The surface this nanobody covers on its target, a bacterial YCII-related domain-containing protein, is mostly helical, with a few strand and loop residues completing the patch. Charged side chains sit among nonpolar ones there, so a binder has to accommodate both.

Target sequence: MSICIDFFYFMKNDPDKIREVVPAHIAYWKNNNFEKYIGGPFADRSGGLISFEAMGLADATAIIEKDPFIVHGLIAEKWIKEWMPEK

Starting nanobody (VHH, 121 residues): QVQLVESGGGMVQPGGSLRLSCAASGFTFKDYMFSWVRRAPGKGPEWVSVISSLGSITSYADSVEGRFTISRDNAKNTLYLQMNSLKPEDTALYYCARDHIDGLRAEIDYWGQGTQVTVSS

Predicted complex (target, then binder):
Amino acid sequence: MSICIDFFYFMKNDPDKIREVVPAHIAYWKNNNFEKYIGGPFADRSGGLISFEAMGLADATAIIEKDPFIVHGLIAEKWIKEWMPEK
Amino acid sequence: QVQLVESGGGMVQPGGSLRLSCAASGFTFKDYMFSWVRRAPGKGPEWVSVISSLGSITSYADSVEGRFTISRDNAKNTLYLQMNSLKPEDTALYYCARDHIDGLRAEIDYWGQGTQVTVSS
Repeated sequence: MSICIDFFYFMKNDPDKIREVVPAHIAYWKNNNFEKYIGGPFADRSGGLISFEAMGLADATAIIEKDPFIVHGLIAEKWIKEWMPEK
Repeated sequence: QVQLVESGGGMVQPGGSLRLSCAASGFTFKDYMFSWVRRAPGKGPEWVSVISSLGSITSYADSVEGRFTISRDNAKNTLYLQMNSLKPEDTALYYCARDHIDGLRAEIDYWGQGTQVTVSS
């Protein structure tokens, strides 16, 4: 059974490199059709929240570690949690 | 006035190659990221590829990865798409698109007229 995952992150202070990597980050999440994906940056652009369903925490972590922001070392802090939303 | 003019489309047999170009004018080319977007007959737009302002970061749709290569020449204000191992499914009108980056978001703010690529036996 799949679980709902929240990936909450804050960016390093490296605006030029962030600007260069943003298109790859967006393409990664939009092109892979992850189950129930919803995501976007915080209003102040300090970071963002991405939610999706995965087959477990290990599966979700593998997916998240391929995010171009992580691959290019642009994340200052992140949290990956199973989330149980109430209806 | 911002202009994006695509060229290099045409008819080609399956397995063939084409190189698309996009000539840009009216703005500082090196400050912007660019995408190729295609529209097949009867379908909506499909993102194909994106390239960062310096050209160091590229990304591709799964359907074209390994066959297409995006590149840019900032000295000539020109964007390219090298298309190899073409398939009938690649038949589409191909657009050059300028990306505007707003922090962690990107939006296409200008489009070219498109260049037609037709792959048929």

Every structure and binding outcome here is a computational prediction, and none comes from an experiment. Residues are numbered sequentially along each chain, without an antibody numbering scheme. The variants form a ranked series: in each trial, a script makes one or more replacements in the best design so far, called the parent. Replacements are always in the binder, whose variable loops are CDR1, CDR2 and CDR3.

## Trial 1: G103Q

G103Q in CDR3, compared with the parent, is predicted to reduce affinity for the target. Glutamine adds a polar side chain and restricts a backbone that glycine leaves flexible. Neither the starting design nor the variant can be placed reliably on the target, so no contact explains the result.

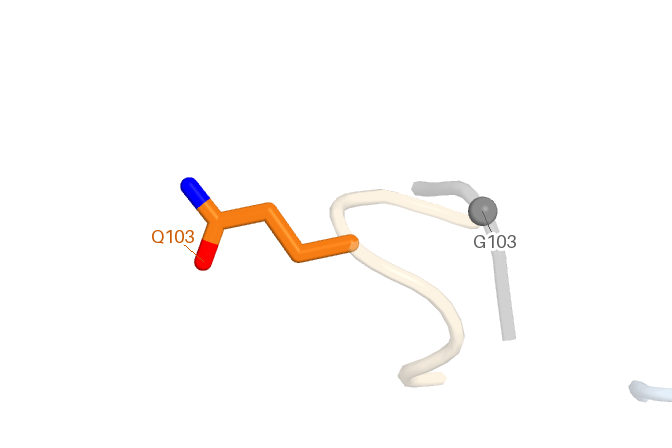
G103Q, with the old binder laid onto the new pose and no target residue near enough to draw; close-ups show old side chains in gray, new ones in orange and target residues in blue. Only one of the repeated predictions is pictured each time, with dashes for its possible hydrogen bonds; the description keeps to bonds found in a majority of the models.

## Trial 2: I101M

I101M, also in CDR3, appears detrimental to predicted binding. The position stays hydrophobic but trades a branched side chain for a longer, more flexible one. Shape may matter here, though both poses are too uncertain to show how.

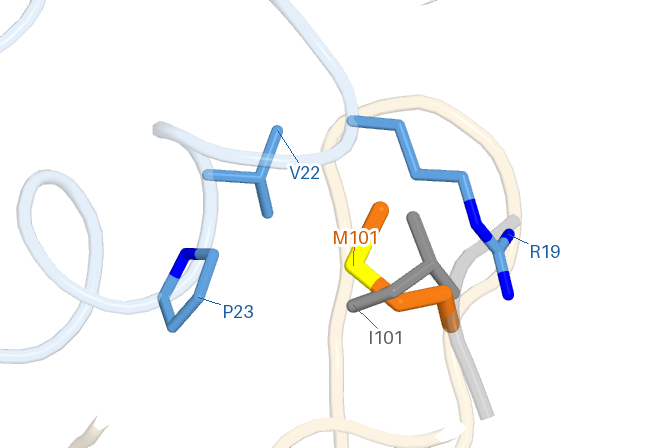
I101M beside target R19, V22 and P23.

## Trial 3: I57Y+L104S

Set I57Y+L104S against the parent, and the predicted advantage goes to the parent. CDR2 gains an aromatic ring, while CDR3 swaps a hydrophobic side chain for a small polar one. There is no dependable pose, and either replacement could be responsible.

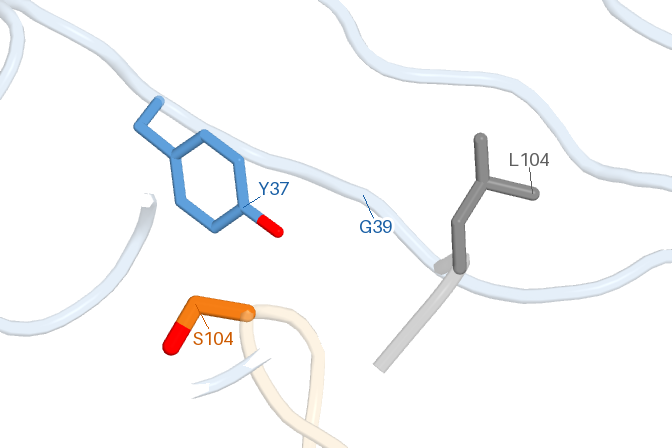
L104S with target Y37 and G39, the old binder laid onto the new pose.

## Trial 4: I57H+R105V

When I57H+R105V is applied, contact with the target is expected to weaken. The pair makes CDR2 more polar and removes a positive charge from CDR3. The binder's placement remains unresolved, and the two effects cannot be separated.

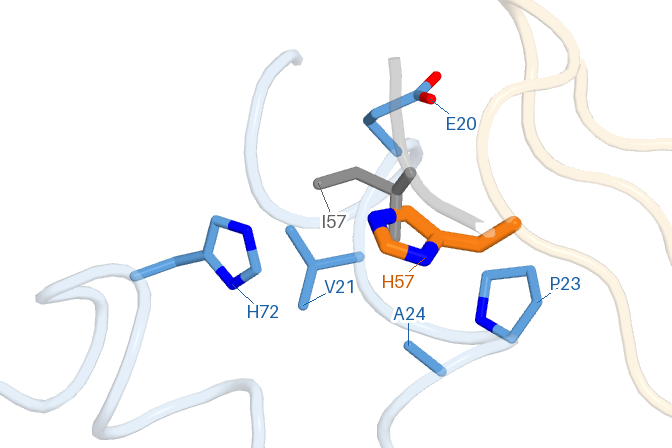
I57H among target E20, V21, P23, A24 and H72.

## Trial 5: G103F

With G103F, modelled engagement of the target wanes. Both a polar and an aromatic side chain have now fared worse than glycine here. CDR3 may need glycine's small size or flexibility, an inference with no reliable structure behind it.

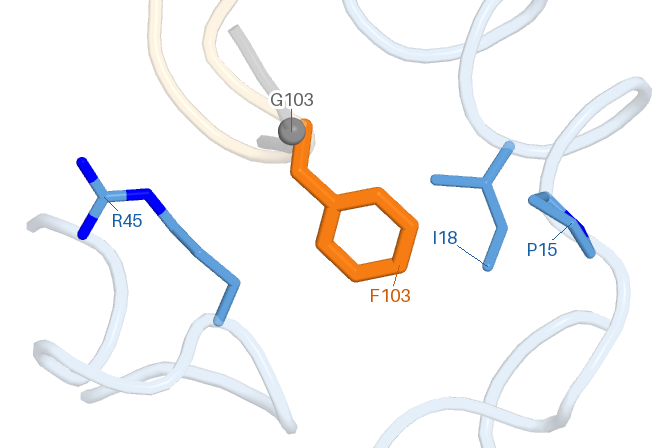
G103F near target P15, I18 and R45.

## Trial 6: S52R

The prediction for S52R is a binder likely looser than the parent. A small hydroxyl side chain in CDR2 becomes long and positively charged. That could be hard to accommodate, but the pose is too doubtful to tell.

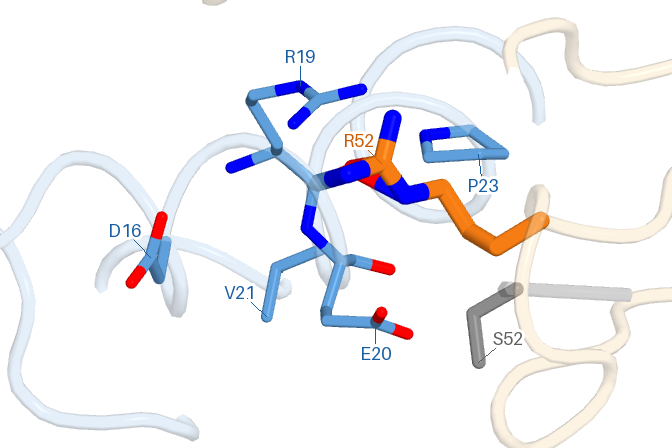
S52R with target D16, R19, E20, V21 and P23.

## Trial 7: S53N+D102F

S53N+D102F is predicted to lower affinity relative to the parent. Asparagine enlarges a polar position in CDR2, and phenylalanine puts a nonpolar ring in place of a negative charge in CDR3. With no trustworthy pose, the cause stays open.

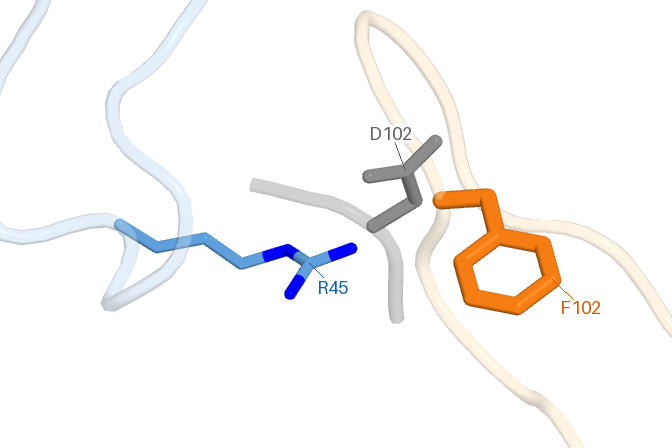
D102F and target R45, with the old binder laid onto the new pose.

## Trial 8: D31G+I57L

D31G+I57L appears to harm computed binding. CDR1 loses an acidic side chain, while the CDR2 change only moves a branch point. Again there are no reliable contacts to interpret, and the starting design remains the parent.

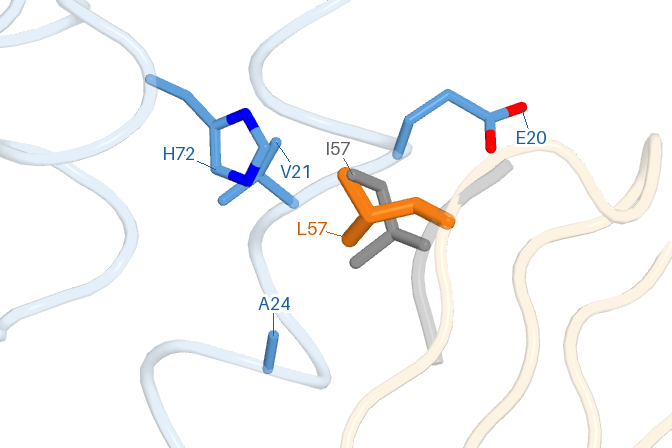
I57L beside target E20, V21, A24 and H72.

## Trial 9: G55L

Between G55L and the parent, the predicted advantage goes to the variant. The binder now has a credible pose, in which L55 in CDR2 rests against E20 on a target helix and makes a backbone hydrogen bond to it.

Glutamate is charged at its tip but has a nonpolar stem that leucine can cover. Since glycine can also hydrogen bond through its backbone, leucine plausibly contributes by adding packing and steadying the loop. G55L is carried forward.

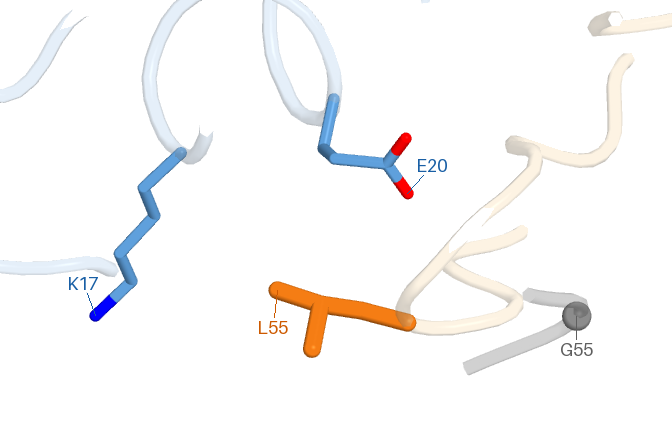
G55L with target K17 and E20, the old binder laid onto the new pose.

## Trial 10: L55W+S56T

Applying L55W+S56T is expected to weaken the hold on the target. In the parent, L55 packs and hydrogen bonds with target E20, which its neighbor S56 only grazes. The variant no longer has a dependable pose. Tryptophan may be too bulky for leucine's place, although threonine could share the blame.

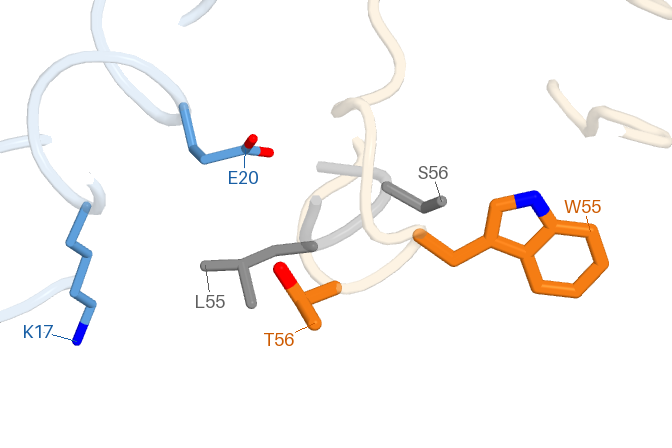
L55W+S56T beside target K17 and E20.

## Trial 11: I101W

Predicted engagement of the target falls sharply with I101W. The parent's I101 nestles against target R19, V22 and P23, whereas the variant cannot be placed with confidence. Together with the earlier methionine result, this suggests that the site suits a compact side chain better than a longer or wider one.

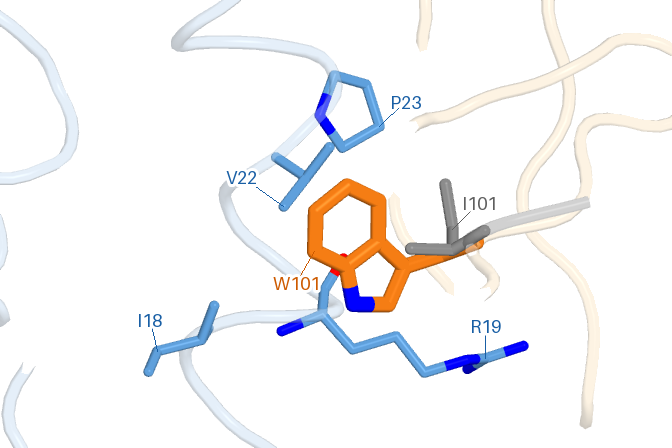
I101W with target I18, R19, V22 and P23, the variant laid onto the parent's pose.

## Trial 12: M33D

M33D in CDR1 gives a binder predicted to be looser than the parent. Methionine lies against target R19, E20 and P23. Aspartate gives up that packing for a salt bridge with R19, but also brings its negative charge close to E20. Elsewhere, binder S53 gains a hydrogen bond to R19 and loses its backbone bond to E20, and binder I57 leaves target H72.

A new salt bridge has to be judged with its surroundings: here, repulsion and lost contacts probably outweigh it.

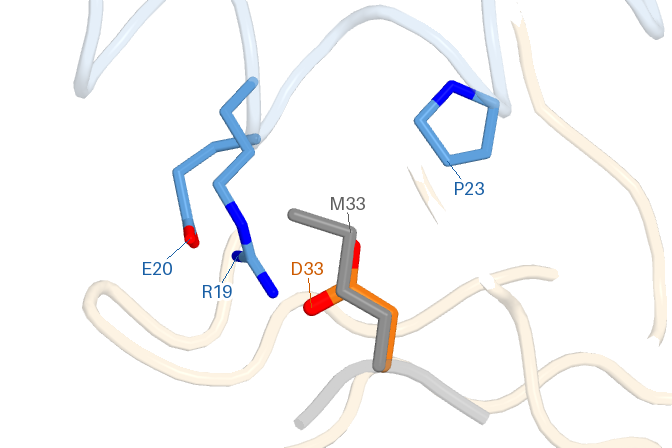
M33D next to target R19, E20 and P23.

## Trial 13: L54K+I101V

L54K+I101V, compared with the parent, is predicted to enhance affinity. In CDR2, K54 keeps the backbone hydrogen bond to target E20 but loses leucine's packing there. In CDR3, the smaller V101 still reaches target R19, V22 and P23. Binder D99 and A106 now touch P23, and binder L55 meets target K17, while the salt bridge from binder D102 to target R45 is lost.

Valine may let CDR3 settle closer to the helix, but neither replacement is tested alone, so the credit belongs to the pair. Both are carried forward.

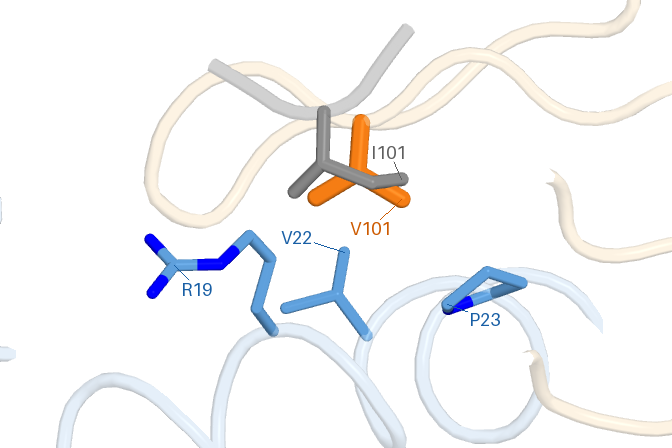
I101V against target R19, V22 and P23.

## Trial 14: M33S

M33S appears beneficial to predicted binding. Serine keeps methionine's contact with target P23 and lets go of R19 and E20. Binder D102 regains its salt bridge with target R45, and the binder's framework residue W47 shifts its packing from target N31 to K30. Binder L55 and R105 lose their packing with target K17 and R45, respectively.

Both serine and aspartate shorten this side chain, but only aspartate puts a negative charge beside E20. A small, neutral residue may let the interface adjust without that penalty. M33S joins the parent.

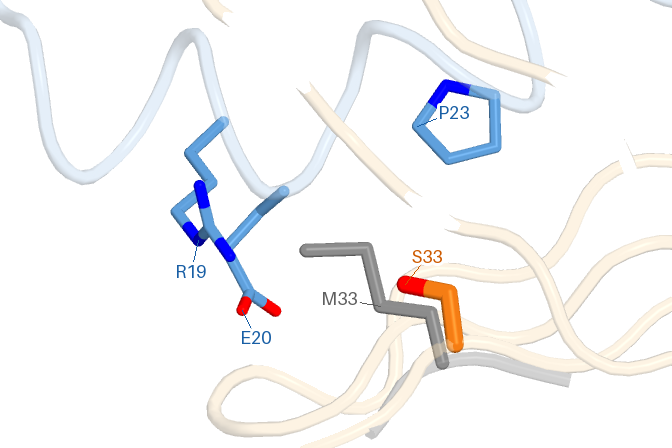
M33S beside target R19, E20 and P23.

## Trial 15: L55V+L104F

L55V+L104F versus the parent ends in a large predicted advantage for the parent. V55 only brushes target E20, losing leucine's packing and backbone hydrogen bond. In CDR3, L104 sits against target M11, P41, R45 and G47, of which F104 retains only P41 and R45. The salt bridge from binder D102 to R45 also disappears.

Both replacements stay hydrophobic, so the loss probably comes from shape, though its division between the two sites is unknown.

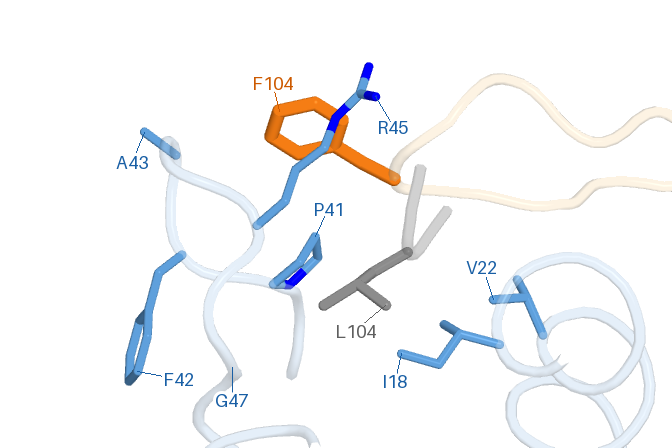
L104F among target I18, V22, P41, F42, A43, R45 and G47.

## Trial 16: V50Y+S53R

When V50Y+S53R is applied in CDR2, binding is expected to weaken greatly. Y50 keeps valine's contacts with target P23 and A24, and adds packing against E20 and a hydrogen bond to its backbone. R53 retains the backbone bond to E20 and swaps serine's side-chain hydrogen bond for a salt bridge, but it also lies against the like-charged target R19. Binder W47 shifts from target K30 to N31, and binder I57 picks up target V21.

The added contacts alone would not suggest this outcome. Repulsion from R19 or crowding by the larger side chains may be the cause.

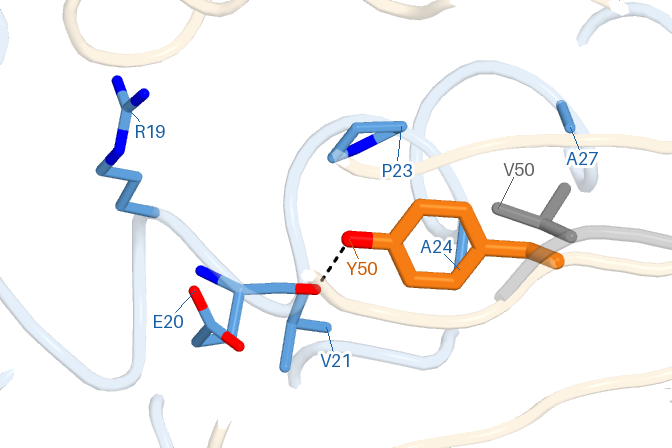
V50Y with target R19, E20, V21, P23, A24 and A27.

## Trial 17: A106Y

With A106Y in CDR3, modelled engagement of the target drops steeply. Alanine fits against target V22 and P23; tyrosine keeps P23 but trades V22 for I26. Binder D99 loses contact with P23, and binder W47 gives up its packing with target K30 and its backbone hydrogen bond to N31.

New packing of binder W47, S59 and L104 against target N31, A24 and F69, respectively, does not compensate. Such widespread changes suggest that the ring nudges the whole binder out of position.

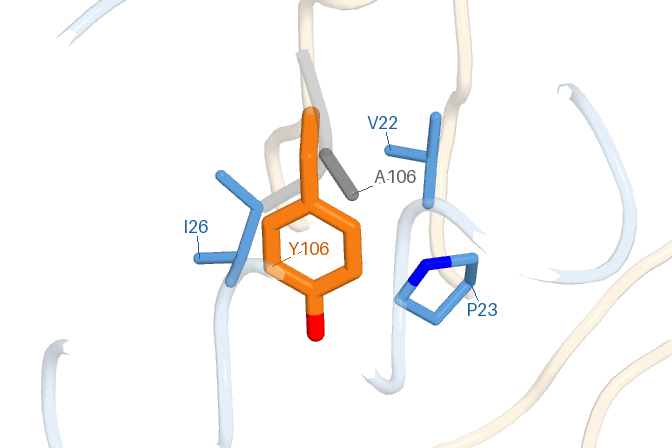
A106Y beside target V22, P23 and I26.

## The resulting design

The best design overall is the variant from trial 14, carrying M33S+L54K+G55L+I101V. It ranks far above the start in predicted binding, and its modelled interface is moderately confident.

Final sequence: QVQLVESGGGMVQPGGSLRLSCAASGFTFKDYSFSWVRRAPGKGPEWVSVISSKLSITSYADSVEGRFTISRDNAKNTLYLQMNSLKPEDTALYYCARDHVDGLRAEIDYWGQGTQVTVSS

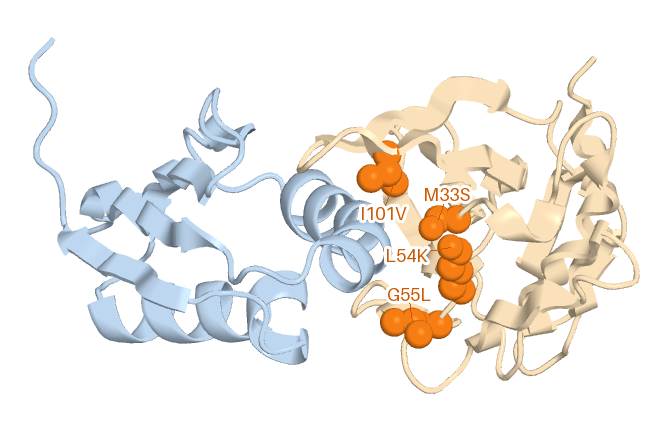
The whole final complex, with the target in pale blue, the binder in pale orange and the side chains that differ from the start as orange spheres.

## What this target wants from a binder

The predictions favor a close fit around target E20 and P23. The binder's CDR2 holds E20 through backbone hydrogen bonds at positions 53 to 55, side-chain hydrogen bonds from serines at 52 and 53, and packing from leucine at 55. Around P23, the favored binder residues are compact: S33, V50, D99, V101 and A106.

Farther out, the preferred design has leucine at 104 against target M11, P41, R45 and G47, and aspartate at 102 paired with R45. Binder I57 covers target H72, and the framework's W47 meets target A27, K30 and N31.

The predictions argue against large aromatics at binder positions 101 and 106, arginine at 52, and glutamine or phenylalanine in place of G103. Aromatics at 50, 55 and 104 also fare poorly, though only paired replacements test them. Charges near target R19 and E20 call for particular care, because a side chain that pairs with one can end up repelled by the other.